# Mutations in a minibinder against TsaE

The target was the tRNA threonylcarbamoyladenosine biosynthesis protein TsaE from Flavobacteriaceae.

Target sequence: MKRNFQLSQIQDVAKEVIRNSPNKVLCLYGDMGVGKTTLVKALVKELGAVDEANSPTFGLVNEYSDENNNPLAYHFDFYRLNDEMEALDMGFEDYLNSDAWLFIEWPEKISSLLPEDAVGVFLHFIEESTRSIELNVS

Starting binder sequence: SLFRRLPGMSPEEVEEAIARRRRFLKFFWESLAELYGATTPEEKAPYDQKREESFARFKARVAAILAAQ

Folding the sequences together gives this model.
Amino acid sequence: MKRNFQLSQIQDVAKEVIRNSPNKVLCLYGDMGVGKTTLVKALVKELGAVDEANSPTFGLVNEYSDENNNPLAYHFDFYRLNDEMEALDMGFEDYLNSDAWLFIEWPEKISSLLPEDAVGVFLHFIEESTRSIELNVS
Amino acid sequence: SLFRRLPGMSPEEVEEAIARRRRFLKFFWESLAELYGATTPEEKAPYDQKREESFARFKARVAAILAAQ
């Protein structure tokens, strides 16, 4: 998957990302302000999430659940992470073993911990309201 | 996860896991360098250094887990 899009189209992009992802661990790459968090919000909406809860551990993860309180997705933002051991301490490997989607911002902070089959989601600025997105698996 | 499975892996399986990690980290850090427009060797060097550091941490963790069994 590779396309240019207007930010107004981000919900349609999120649907395409879910359809084209071969697994549920998505690593989001791109500069600050490119739209990573906006895409995550569109992704969790597309999955049908109705509730959000912040984890008490380090404040690095938000849990999104359905109306029956079943976890659908976890959103990690590692921007402020200082040591990848902090991710192990919060139980990152347990999240990897869940059936939920994982959306990981700043995955380079924990590159030694990532599964090799994680989906790379690459966001680029094109113009003020235009972005490009590419999905890659190694 | 790989680290939970390591105590039960053969030496050949461990070597394959190390090779897969090397390929993954090459893909990961080269993709990141491309994302941020690094084209010259000088611009790529920080990404190459991060790749080697990440691989070294991975190998050290593998070695520590295997030594503990």

All structures and binding outcomes reported here were computed, and none was measured.

## 1. Arg57→Tyr

With Arg57→Tyr, the binder's predicted engagement with the target was greatly impaired. Arg57, in helix 3, had formed a salt bridge with target Glu84. The candidate could not be placed reliably, but lost charge and a bulky ring may both have contributed.

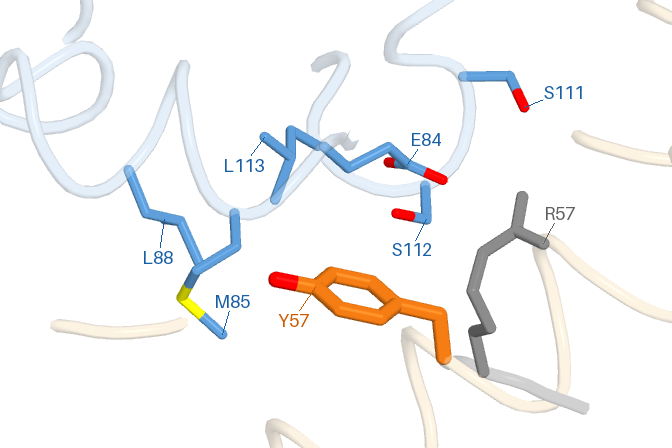
Arg57→Tyr, with the old side chain in gray, the new one in orange, and target residues, including Glu84 and Leu88, in blue. Here and below, any dashes link polar atoms that lie close in one sampled model; only those that persist from model to model count as bonds in the text.

## 2. Phe28→Tyr

The Phe28→Tyr variant was predicted to bind worse than the starting design. Phe28, in helix 2, had rested against target Tyr29, Pro107, Glu108, Ser111 and Leu114. This enclosed site may have lacked room for a hydroxyl, though no dependable structure emerged to show it.

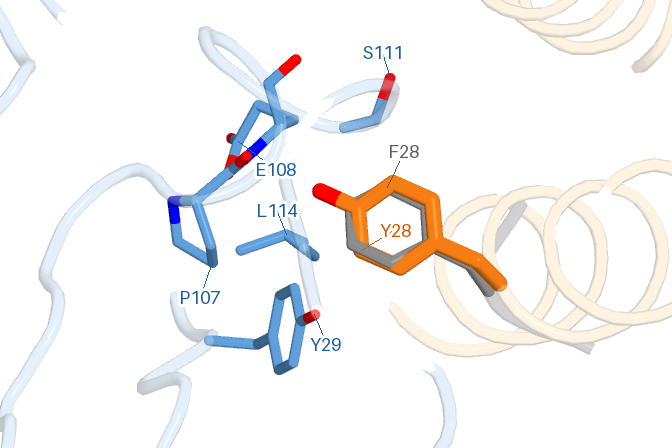
Phe28→Tyr among target Tyr29, Pro107, Glu108, Ser111 and Leu114.

## 3. Arg57→Met

Modelled engagement of the target by the Arg57→Met variant waned. Methionine still lay against target Glu84 but formed no salt bridge, suggesting that packing could not replace the positive charge.

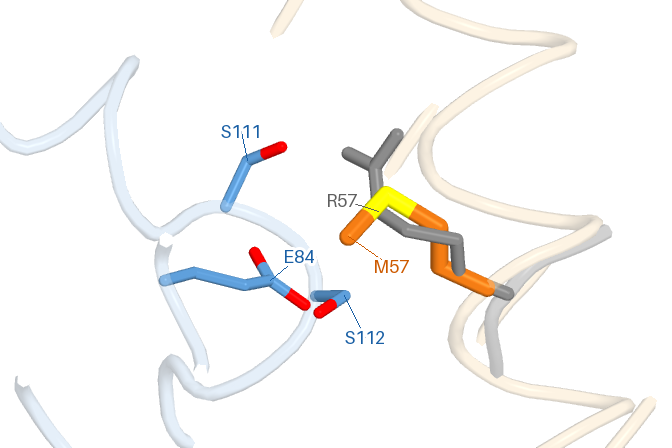
Arg57→Met beside target Glu84, Ser111 and Ser112.

## 4. Phe24→Leu

When the binder took on Phe24→Leu, its predicted engagement was impaired. Phe24, in helix 2, had contacted target Leu114, Glu116 and Ser138. The candidate's placement was uncertain, but leucine probably covered less of this patch. The starting design remained the best design so far.

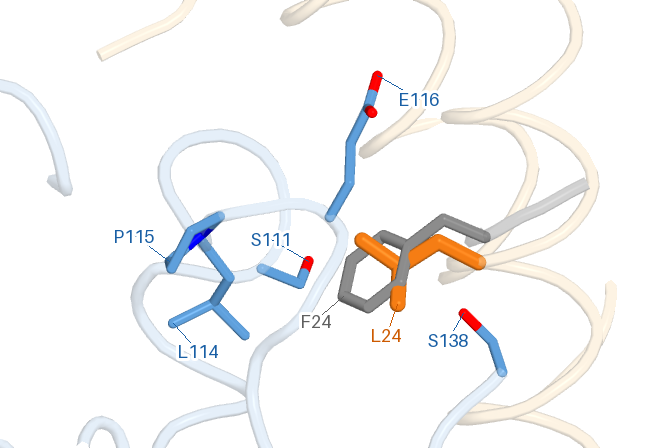
Phe24→Leu near target Leu114, Glu116 and Ser138.

## 5. Ser31→Met

The Ser31→Met variant was expected to bind better and became the best design so far. Serine, in helix 2, had touched target Phe122, whereas methionine also reached target Tyr29. A longer, nonpolar side chain plausibly suited this aromatic surface. Elsewhere, binder Arg20 gained contact with target Glu116, while binder Phe28 and Tyr36 lost contact with target Pro107 and Asp31, respectively.

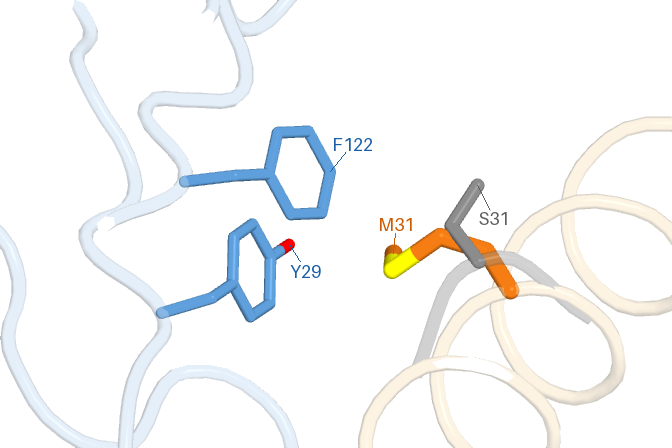
Ser31→Met beside target Tyr29 and Phe122.

## 6. Phe3→Leu/Arg57→Glu

Computed engagement by the Phe3→Leu/Arg57→Glu variant fell below that of the Met31 design. In helix 1, Leu3 only grazed target Glu93, against which phenylalanine had packed. Glu57 replaced the salt bridge to target Glu84 with a close pairing of negative charges. Repulsion was a likely contributor, although the mutations were not separated.

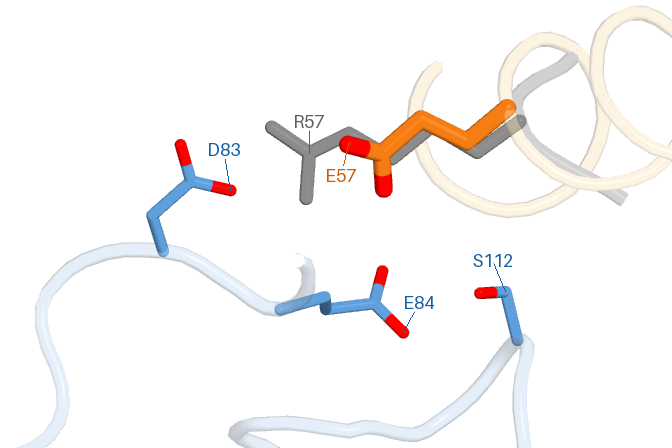
Arg57→Glu near target Asp83, Glu84 and Ser112.

## 7. Arg20→Asn/Leu35→Asp

With Arg20→Asn/Leu35→Asp, both in helix 2, predicted engagement was severely impaired. Arg20 had formed a salt bridge with target Glu116, and Leu35 had packed against target Tyr29. No reliable arrangement was obtained; removing the bridge, putting a charge against an aromatic ring, or both could have been responsible.

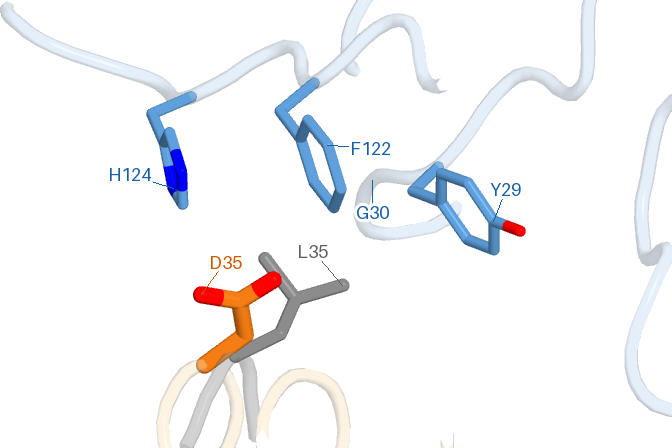
Leu35→Asp, laid onto the earlier design's pose, near target Tyr29, Phe122 and His124.

## 8. Phe24→Tyr

The Phe24→Tyr variant was predicted to bind worse than the Met31 design. Phenylalanine had contacted target Leu114 and Glu116, whereas tyrosine contacted target Glu116 and Ser138. Losing the nonpolar contact with Leu114 may have caused the decline.

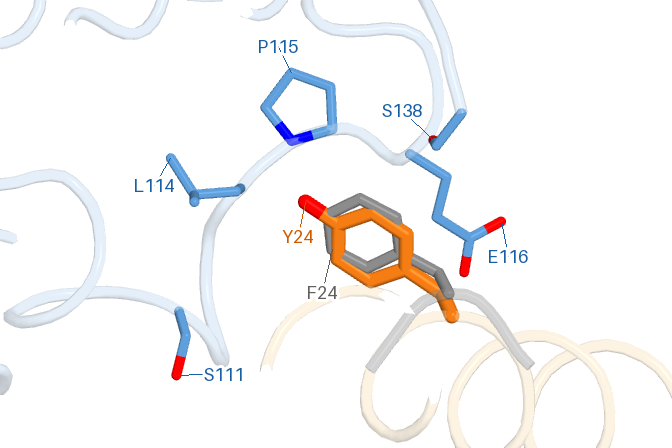
Phe24→Tyr beside target Leu114, Glu116 and Ser138.

## 9. Phe28→Leu/Asp48→Glu

Modelled engagement by the Phe28→Leu/Asp48→Glu variant intensified greatly, and both mutations joined Met31 in the best design so far. Leu28 kept the contact with target Tyr29 but gave up target Glu108, Ser111 and Leu114. Position 48, in helix 3, had no lasting target contact before or after.

Binder Tyr36 gained a hydrogen bond to the backbone of target Gly30 and packing against target Asp31, and binder Arg4 shifted its packing from target Asn97 to Glu93. Binder Arg20 stopped packing against target Glu116, and binder Trp29 lost a hydrogen bond to target Ser111. The smaller leucine may have let helix 2 settle differently, but the contacts did not clearly explain the gain, and neither mutation could be credited alone.

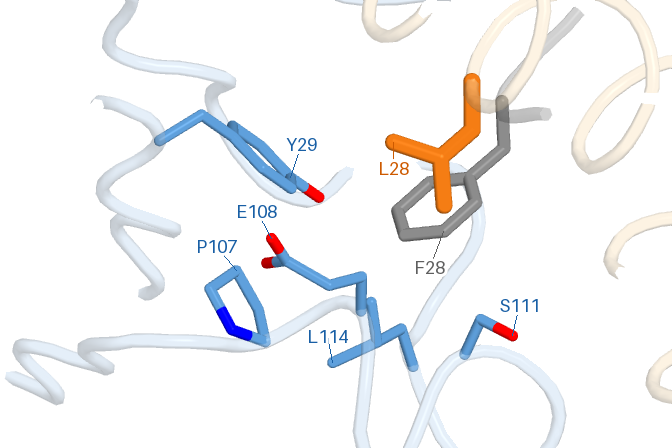
Phe28→Leu among target Tyr29, Glu108, Ser111 and Leu114.

## 10. Phe24→Tyr

When this updated binder took on Phe24→Tyr, its predicted engagement was preserved, and the mutation was not retained. Tyrosine now kept the contacts with target Leu114, Glu116 and Ser138, and binder Leu35 gained target Phe122. The hydroxyl seemed tolerable when the ring stayed against Leu114.

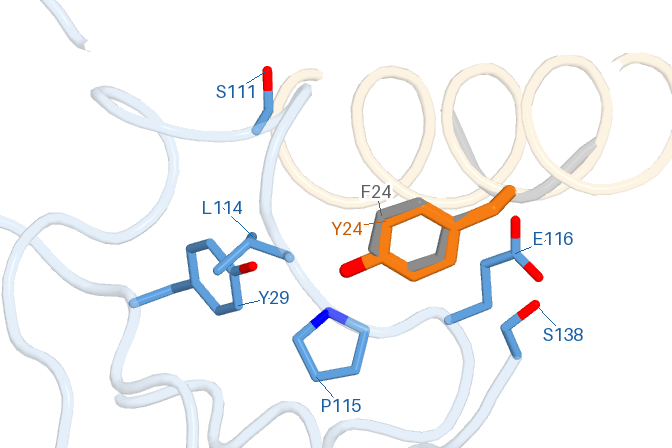
Phe24→Tyr near target Tyr29, Leu114, Glu116 and Ser138.

## 11. Arg61→Tyr

The Arg61→Tyr variant was expected to bind about as well as the best design so far and was not carried forward. Arg61, in helix 3, had touched target Leu88. Tyrosine added target Met85, Ser112 and Leu113 and a hydrogen bond to target Glu84. Binder Ser54 gained hydrogen bonds to target Ser112, while binder Arg4 lost target Glu93. The broader contact brought no evident benefit.

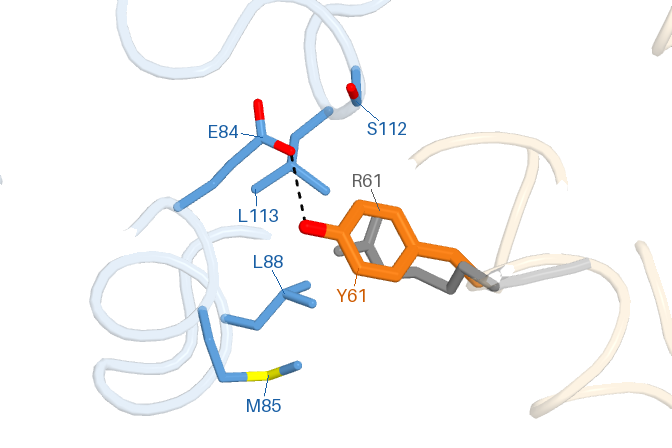
Arg61→Tyr among target Glu84, Met85, Leu88, Ser112 and Leu113.

## 12. Arg21→Gln

Computed engagement by the Arg21→Gln variant strengthened, making it the best design so far. Arg21, in helix 2, had hydrogen-bonded to the backbone of target Ser111 and Leu114 and formed a salt bridge with target Glu116. Glutamine kept only the bond to Leu114, while binder Arg20 regained packing against Glu116. A neutral amide may have satisfied the backbone without competing with the neighboring arginine.

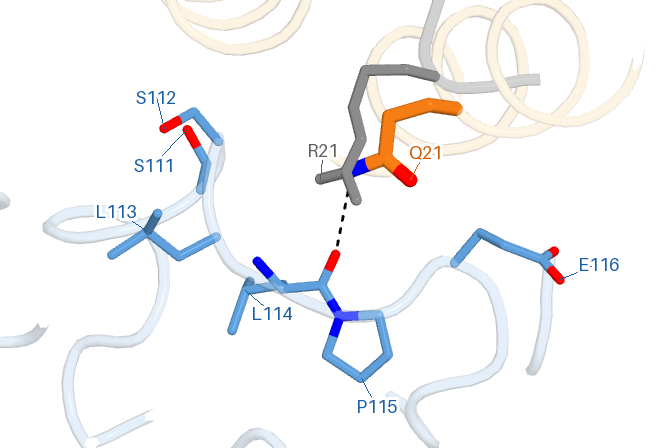
Arg21→Gln beside target Ser111, Leu114 and Glu116.

## 13. Phe24→Tyr/Trp29→Phe

With Phe24→Tyr/Trp29→Phe, the predicted engagement of the Gln21 design was maintained, and neither mutation was kept. Tyr24 retained the contacts with target Leu114, Glu116 and Ser138. In helix 2, the smaller Phe29 kept target Ser111 but lost target Glu108, a contact that appeared dispensable here.

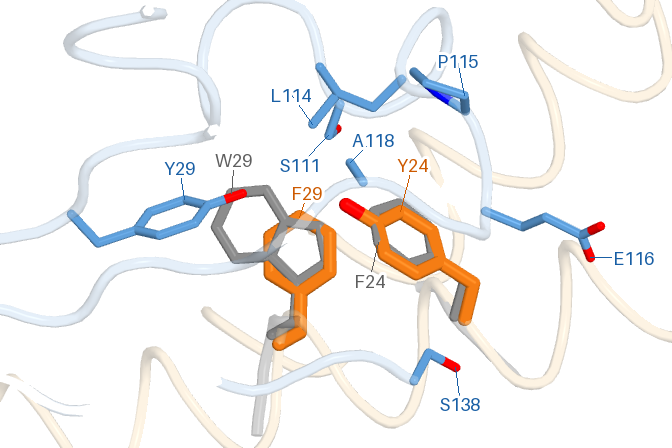
The Phe24→Tyr/Trp29→Phe candidate near target Ser111, Leu114, Glu116 and Ser138.

## 14. Phe24→Leu

The Phe24→Leu variant was predicted to bind far worse than the Gln21 design. Leucine touched target Glu116 but no longer Leu114 or Ser138, and binder Gln21 lost its hydrogen bond to the Leu114 backbone. The aromatic ring probably both covered this loop and supported the nearby bond.

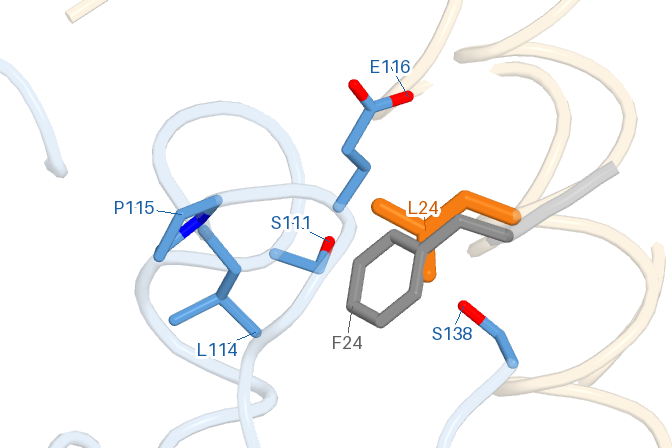
Phe24→Leu beside target Leu114, Glu116 and Ser138.

## 15. Trp29→Phe/Arg51→Phe

Modelled engagement by the Trp29→Phe/Arg51→Phe variant weakened. Phe29 again kept target Ser111 and lost target Glu108. Position 51, in helix 3, had no persistent target contact in either form, yet binder Arg57 stopped packing against target Glu84. Because candidate 13 tolerated Phe29, an indirect effect of Phe51 was plausible, though it was not tested alone.

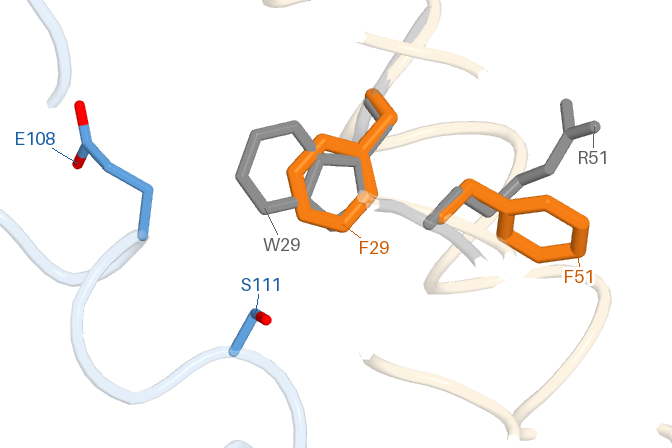
The Trp29→Phe/Arg51→Phe candidate near target Glu108 and Ser111.

## 16. Phe24→Tyr

When the Gln21 design took on Phe24→Tyr alone, its predicted engagement was about the same, and Phe24 stayed. Either ring contacted target Leu114, Glu116 and Ser138, so the hydroxyl apparently added little.

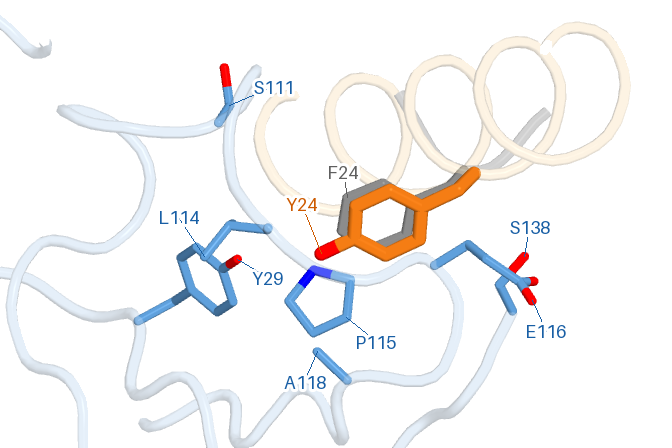
Phe24→Tyr among target Leu114, Glu116, Ala118 and Ser138.

## Final design and target preferences

Candidate 12 was the best overall. It carried Arg21→Gln/Phe28→Leu/Ser31→Met/Asp48→Glu and was predicted to bind far better than the starting design, through a confidently modelled interface.

Final binder sequence: SLFRRLPGMSPEEVEEAIARQRRFLKFLWEMLAELYGATTPEEKAPYEQKREESFARFKARVAAILAAQ

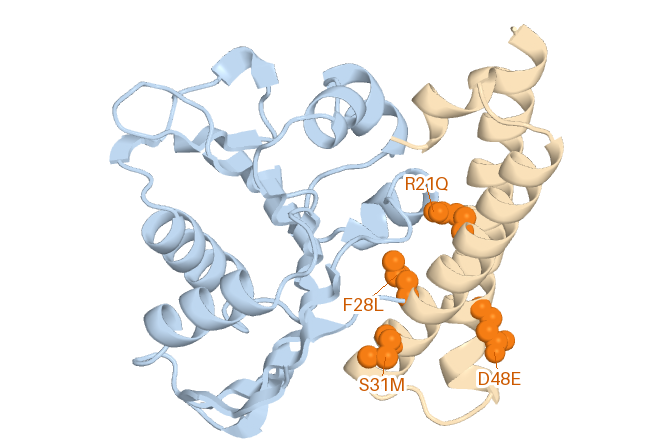
The final complex, with the target in pale blue, the binder in pale orange and the mutated side chains as orange spheres.

The predictions favored a largely nonpolar face on binder helix 2. This included an aromatic ring at position 24 against target Leu114, methionine at 31 against target Phe122, and leucines at 28, 32 and 35 around target Tyr29. Leu28 was assessed only together with Glu48, and Leu32 was never varied. Among polar residues, they favored glutamine at 21 for the target Leu114 backbone and arginine at 57 for target Glu84, with less direct support for arginine at 20 beside target Glu116.

They disfavored leucine at 24, tyrosine at 28 and every tested replacement of Arg57. Paired mutations also cast doubt on aspartate at 35 and phenylalanine at 51. Added contacts alone, as with tyrosine at 61, did not ensure better predicted binding.